# Recognizing YceD with a two-helix minibinder

The binding site on YceD, the large ribosomal RNA subunit accumulation protein of Acidiferrobacter, poses a problem of mixed chemistry. Leucine, methionine and proline surfaces lie among exposed backbone groups and charges of both signs. A partner must cover the nonpolar parts without stranding polar groups that water would otherwise satisfy.

The target sequence: MESGFLPRSVDPERAADQGLVFVAPLDAAPLTRLRQLAAGDAGRISSRLAFLRDEQGRAVMEGHAEASLPLLCQRCAAVFRFELHADWRRIFVRSEADEQDLAEKGVDVCYHDGPLNVADVVEEELVLALPMAPRHPEGCESILRPAAGTHPFAGLAGLLKRDRRDNRN

The starting binder, 78 residues forming two helices joined by a loop: GREIEEERETLERRYELLVKIFLIQIEIFKKRMRKGGISRARVREEKEYIEDYLKDFGVFQEAFFEIAEEEEEERRRR

The two are predicted to dock like this:
Amino acid sequence: MESGFLPRSVDPERAADQGLVFVAPLDAAPLTRLRQLAAGDAGRISSRLAFLRDEQGRAVMEGHAEASLPLLCQRCAAVFRFELHADWRRIFVRSEADEQDLAEKGVDVCYHDGPLNVADVVEEELVLALPMAPRHPEGCESILRPAAGTHPFAGLAGLLKRDRRDNRN
Amino acid sequence: GREIEEERETLERRYELLVKIFLIQIEIFKKRMRKGGISRARVREEKEYIEDYLKDFGVFQEAFFEIAEEEEEERRRR
């Protein structure tokens, strides 16, 4: 392991020139977006970021991250640990011509605009890797079936009209 | 009663997670669009993801409405 910490920020061009590879855990506690989603402590995120030059001399970041997030299962409503994986590749360009060529190949392109916030990049890629409705891989019963003899949601129409979360969206 | 209130709270918690995932993912996507070029393949993937998400969100809302309709029918039968 090259260090016990990821750097706070990294310049992709300098890191690519040096062929740097970062392999270190990232503490999930200060990551506000993951914290808003998790039902509890997400612990540490396993992460690897590699910087290299491609054949055209462009800086490339290849990343991988893994997290075990406590999430509310969208099938049974119990909290479980969701195993989340993200893999990503970004090419840093300074011209529109390079952008057009890469767009045809399905590769994410970033204009170089300064150092990257490493924690922010890792968090963003993990959030984008989340499925719409996280749930147990198997073995749980859907809560959407009504209980025999009762209907659980009197006043549902009122709830949908006046969701108390509207001001936060 | 208490059973109904607990189920309502559970559905509210599920609803909150769905909305949070959607809104945060959209904010990240918008940030990516502002910072530079996004490949045409990536734009198609994000469009398809948003369309699938909205479809799943609609299914969730239908489940809420079906529950409310069952409550109304049971009330009328009494």

All structures and effects on binding described here are computed, not measured. Each mutant is made from, and compared with, the reference, meaning the best design so far. Edits always refer to binder residues.

## The nonpolar face and its charged rim

The predicted effect of L11→V + I67→L + A68→S on affinity is negligible. Binder L11 and I67 both rest on target F153. In the shifted pose, the shorter V11 meets target L144 instead, L67 has no lasting partner, and position 68 stays uninvolved. Binder F57 picks up target L156, so one nonpolar contact may be standing in for another.

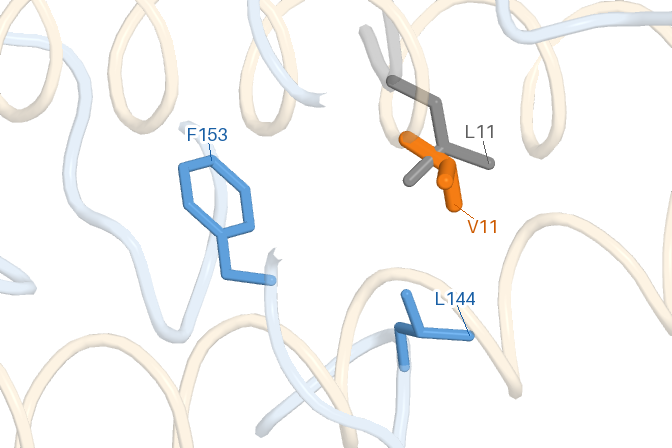
L11→V beside target L144 and F153, with the old side chain gray, the new one orange and target residues blue. These views use one predicted model apiece and draw its polar contacts as dashes; the text follows the consensus of the predictions, so the two can differ.

The I24→F + V43→E + A68→R mutant is predicted to bind far worse, and it cannot be placed reliably on the target. Of the three, only I24 is an interface residue in the reference, nestled among target R33, Q36, L37 and V127. A ring might crowd that spot, but the two new charges could equally disturb the binder itself.

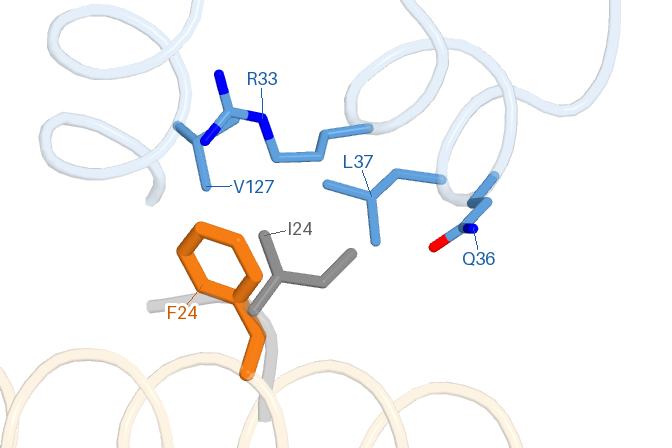
I24→F, laid onto the reference pose, with target R33, Q36, L37 and V127.

With K31→R + Y53→F + I67→L, affinity is expected to stay put. Binder K31 forms salt bridges with target D120 and E124; arginine keeps only the second and approaches the like-charged target R33. F53 still covers target M132, suggesting that the tyrosine hydroxyl is dispensable, while L67 again gives up target F153.

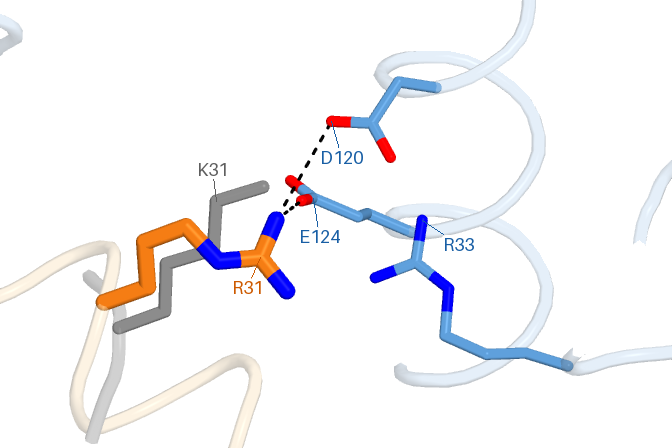
K31→R with target R33, D120 and E124.

## Along the second helix

E66→A is predicted to leave the binder about as potent as the reference. Neither side chain holds a persistent target contact, so little is at stake in removing the charge. The pose adjusts, bringing binder L18 against target Q74 and A133 without evident benefit.

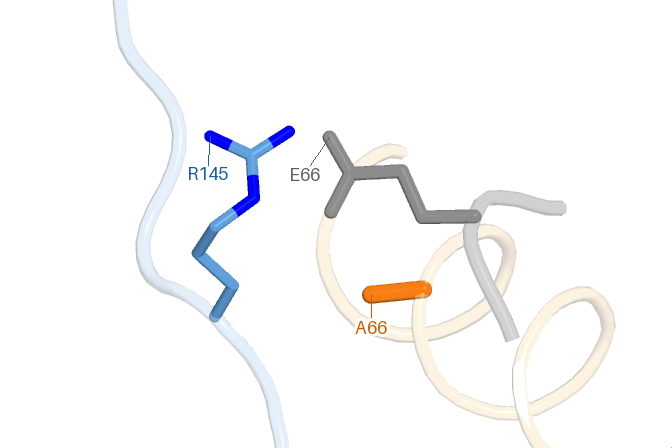
E66→A near target R145, with the old binder laid onto the new pose.

Assessed next, I67→T is predicted to bind about as strongly as the reference. Threonine is branched like isoleucine, though smaller and more polar, and it preserves the contact with target F153. This position seems not to need a large hydrophobic group.

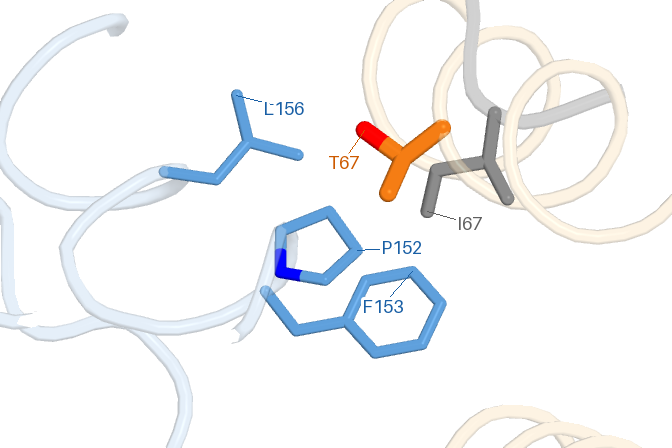
I67→T with target P152, F153 and L156, the old binder laid onto the new pose.

When F65→N is modelled, it appears to enhance binding. The phenylalanine only grazes target L156, and the asparagine has no regular partner. Replacing a poorly buried ring with a polar group may help the helix settle, and the pose does shift, but the contacts do not explain the gain. F65→N enters the reference.

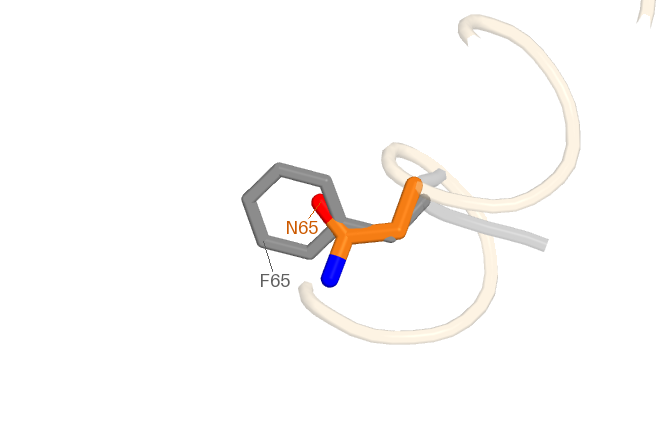
F65→N, with the old binder laid onto the new pose and no target residue close enough to draw.

The computed effect of R42→L + Y53→W + E70→W on affinity is detrimental. Leucine cannot keep the salt bridge from binder R42 to target D108, and nearby binder S39 loses its own hold on target G106 and D108. W53 remains on target M132 and W70 reaches target P152. The added aromatic surface seems not to repay the losses around the loop, though the three edits cannot be separated.

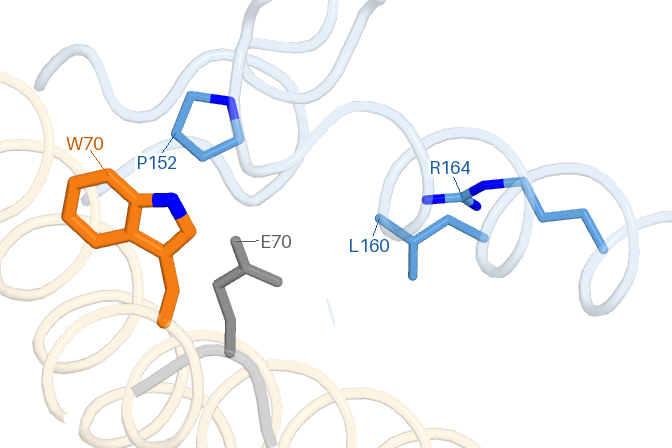
E70→W with target P152, L160 and R164.

## The central patch and its surroundings

The I21→L + I24→F + K31→R mutant is predicted to bind worse. L21 keeps target L37 but trades P134 for L130 and M132. F24 retains target R33, Q36 and L37 while losing V127, and R31 again forfeits target D120. Binder K20 also loses its hydrogen bond to the backbone of target Q36. Since K31→R was part of a neutral mutant earlier, the joint reshaping of two central side chains is the likelier cause.

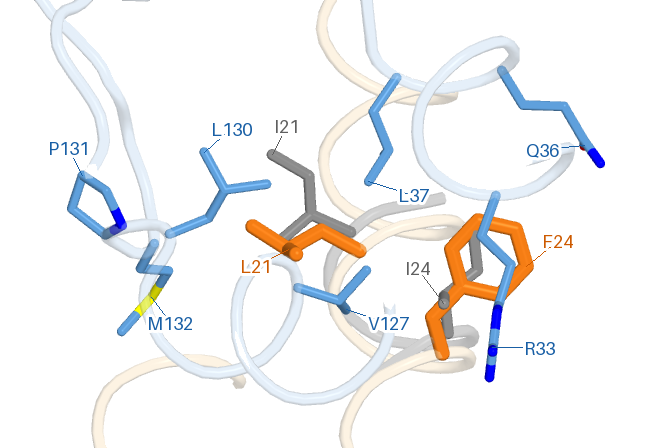
I21→L and I24→F among target R33, Q36, L37, V127, L130 and M132.

With F60→Y, affinity is expected to hold steady. The phenylalanine just brushes target Q74, whereas tyrosine hydrogen-bonds to it and lies against target L156. Binder V59 gains target G155 and L156 too. A hydrogen bond at an exposed edge often only replaces one to water, which may be why nothing is gained.

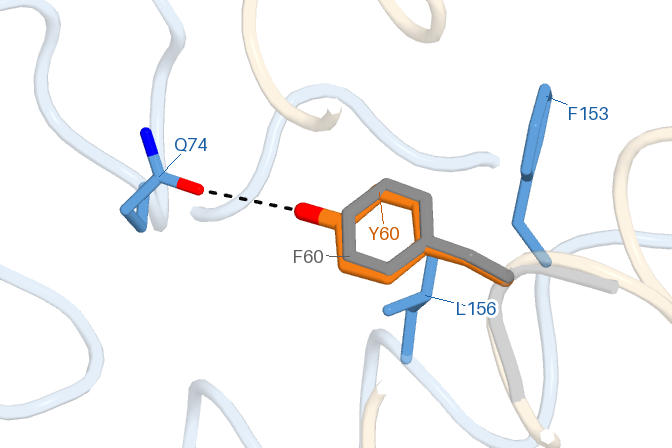
F60→Y with target Q74, F153 and L156.

Q25→K gives a binder of much the same predicted potency. Binder Q25 hydrogen-bonds to the backbone of target V127 and L130. Lysine keeps both, adds the backbone of L128 and touches target M132. Both side chains are long hydrogen-bond donors, which is plausibly what this cluster of backbone groups asks for.

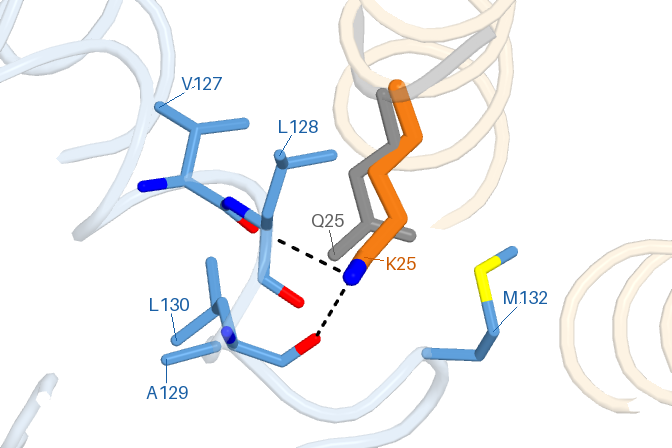
Q25→K with target V127, L128, L130 and M132.

On assessment, L11→V + K20→R + G37→E is predicted to bind less strongly than the reference. V11 finds target P152, but R20 merely skims target Q36 and L37, losing the lysine's backbone hydrogen bond. In the loop, G37 bonds through its backbone to target E99; E37 instead leans on target C110 without pairing its charge. Binder K35 also loses a salt bridge to target D113. These polar losses may together account for the decline.

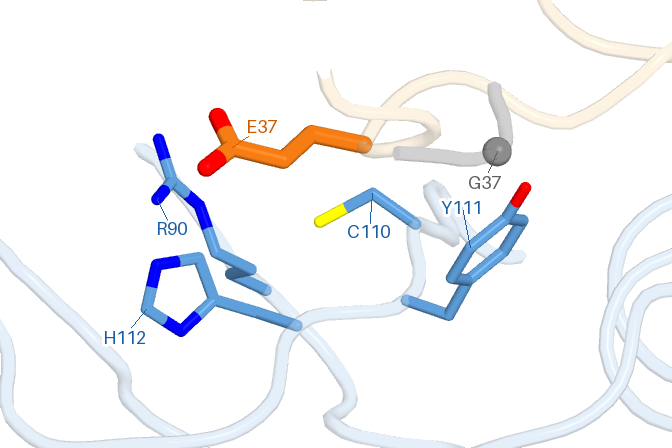
G37→E with target R90, C110, Y111 and H112, the old binder laid onto the new pose.

## The helix flanks and the connecting loop

When R14→L + D56→R + E70→L is modelled, binding appears enhanced. L14 keeps the arginine's contacts with target L72, Q74 and A77, giving up L144 and a hydrogen bond to the Q74 backbone. Leucine can cover this largely nonpolar patch without burying a charge. Where D56 hardly reaches target M132, the longer R56 lies along M132 and L159 and hydrogen-bonds to the L159 backbone. L70 has no stable partner. Either of the first two edits could explain the gain, and all three pass into the reference.

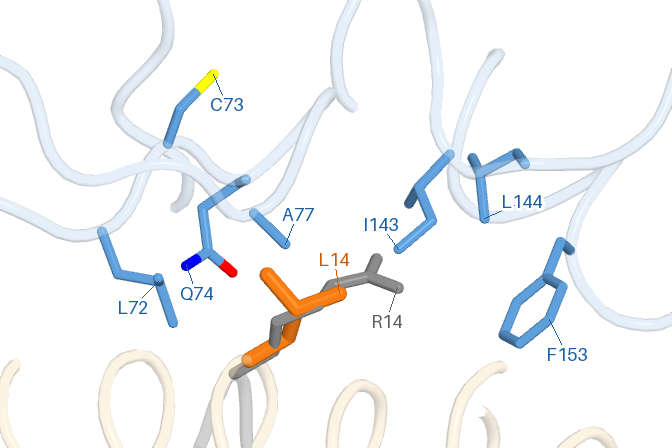
R14→L with target L72, Q74, A77 and L144.

The predicted effect of R13→Q + I24→L + K31→M is severely detrimental, and no dependable pose emerges. In the reference, R13 lies on target L72, I24 fills the spot between target L37 and V127, and K31 pairs with target D120 and E124. Methionine cannot form those salt bridges, and leucine branches differently from isoleucine. Disturbing three contacts along one helix may be too much at once.

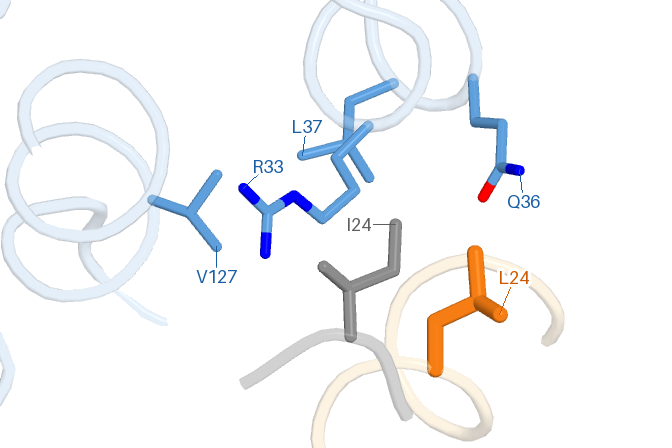
I24→L, laid onto the reference pose, with target R33, Q36, L37 and V127.

The E7→L + R42→S + E62→K mutant is expected to bind far worse. None of the new side chains engages the target consistently, whereas R42 pairs with target D108 and E62 lightly touches target P152. As the pose moves, binder G37 loses a backbone hydrogen bond to target V109, and binder D52 leaves target M132. A loosened loop is a plausible contributor, but these losses hardly explain so large a drop.

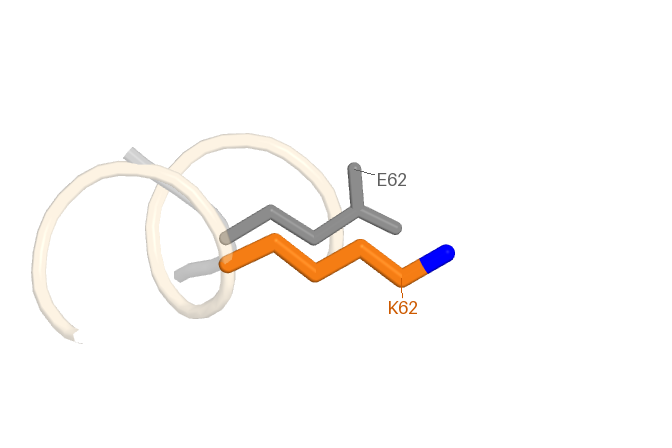
E62→K, with the old binder laid onto the new pose and no target residue close enough to draw.

With I24→F + G37→E + Y49→D, affinity is predicted to increase. F24 again touches target R33, Q36 and L37 but not V127. E37 gives up glycine's backbone bonds to target E99 and V109, but this time forms a salt bridge with target R90, lies along target V109, C110 and Y111, and hydrogen-bonds to the Y111 backbone. D49 exchanges tyrosine's contact with target M132 for a salt bridge to target R165. Binder R42 loses its bridge to target D108, so that pair is not indispensable.

All three edits are kept. I24→F and G37→E both appeared in mutants predicted to be weaker, so their value may depend on context, or Y49→D may carry the gain.

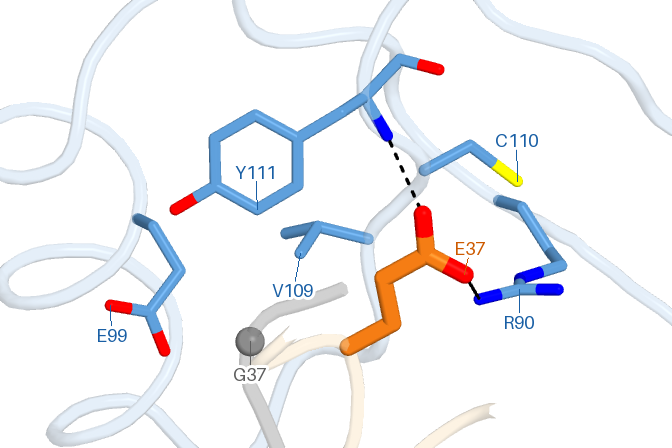
G37→E with target R90, E99, V109, C110 and Y111.

## The assembled interface

The best design combines R14→L + I24→F + G37→E + Y49→D + D56→R + F65→N + E70→L. It is predicted to bind far better than the starting binder, in a well-defined pose.

Its sequence: GREIEEERETLERLYELLVKIFLFQIEIFKKRMRKGEISRARVREEKEDIEDYLKRFGVFQEAFNEIAELEEEERRRR

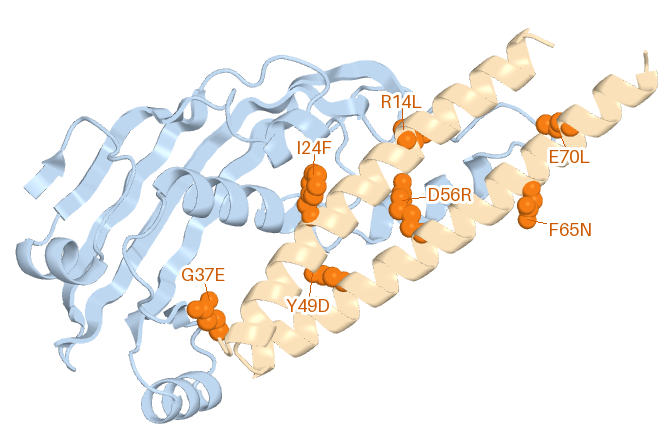
The final complex, with the target pale blue, the binder pale orange and side chains that differ from the start as orange spheres.

## What YceD asks of a binder

The predictions favor a nonpolar stripe on the first helix: binder L14 and L17 over target L72, I21 against target L130 and P134, isoleucine or phenylalanine at 24 beside target L37, and I28 on target V127 and L128. Within that stripe they favor hydrogen-bond donors for the target backbone, with lysine at 20 and glutamine or lysine at 25.

Around it, they favor complementary charges: a base at binder 31 for target E124, and acids at 37 and 49 for target R90 and R165, although these were never tested alone. On the second helix, an aromatic residue at 53 and a long side chain at 56 cover target M132, while asparagine is preferred to phenylalanine at 65. Positions 66 and 67 tolerate smaller residues.

The predictions discourage reshaping several central side chains together, losing the backbone bond from binder K20, and loosening the loop without supplying a new anchor. Extra contacts alone, as with tyrosine at 60, bring no expected gain.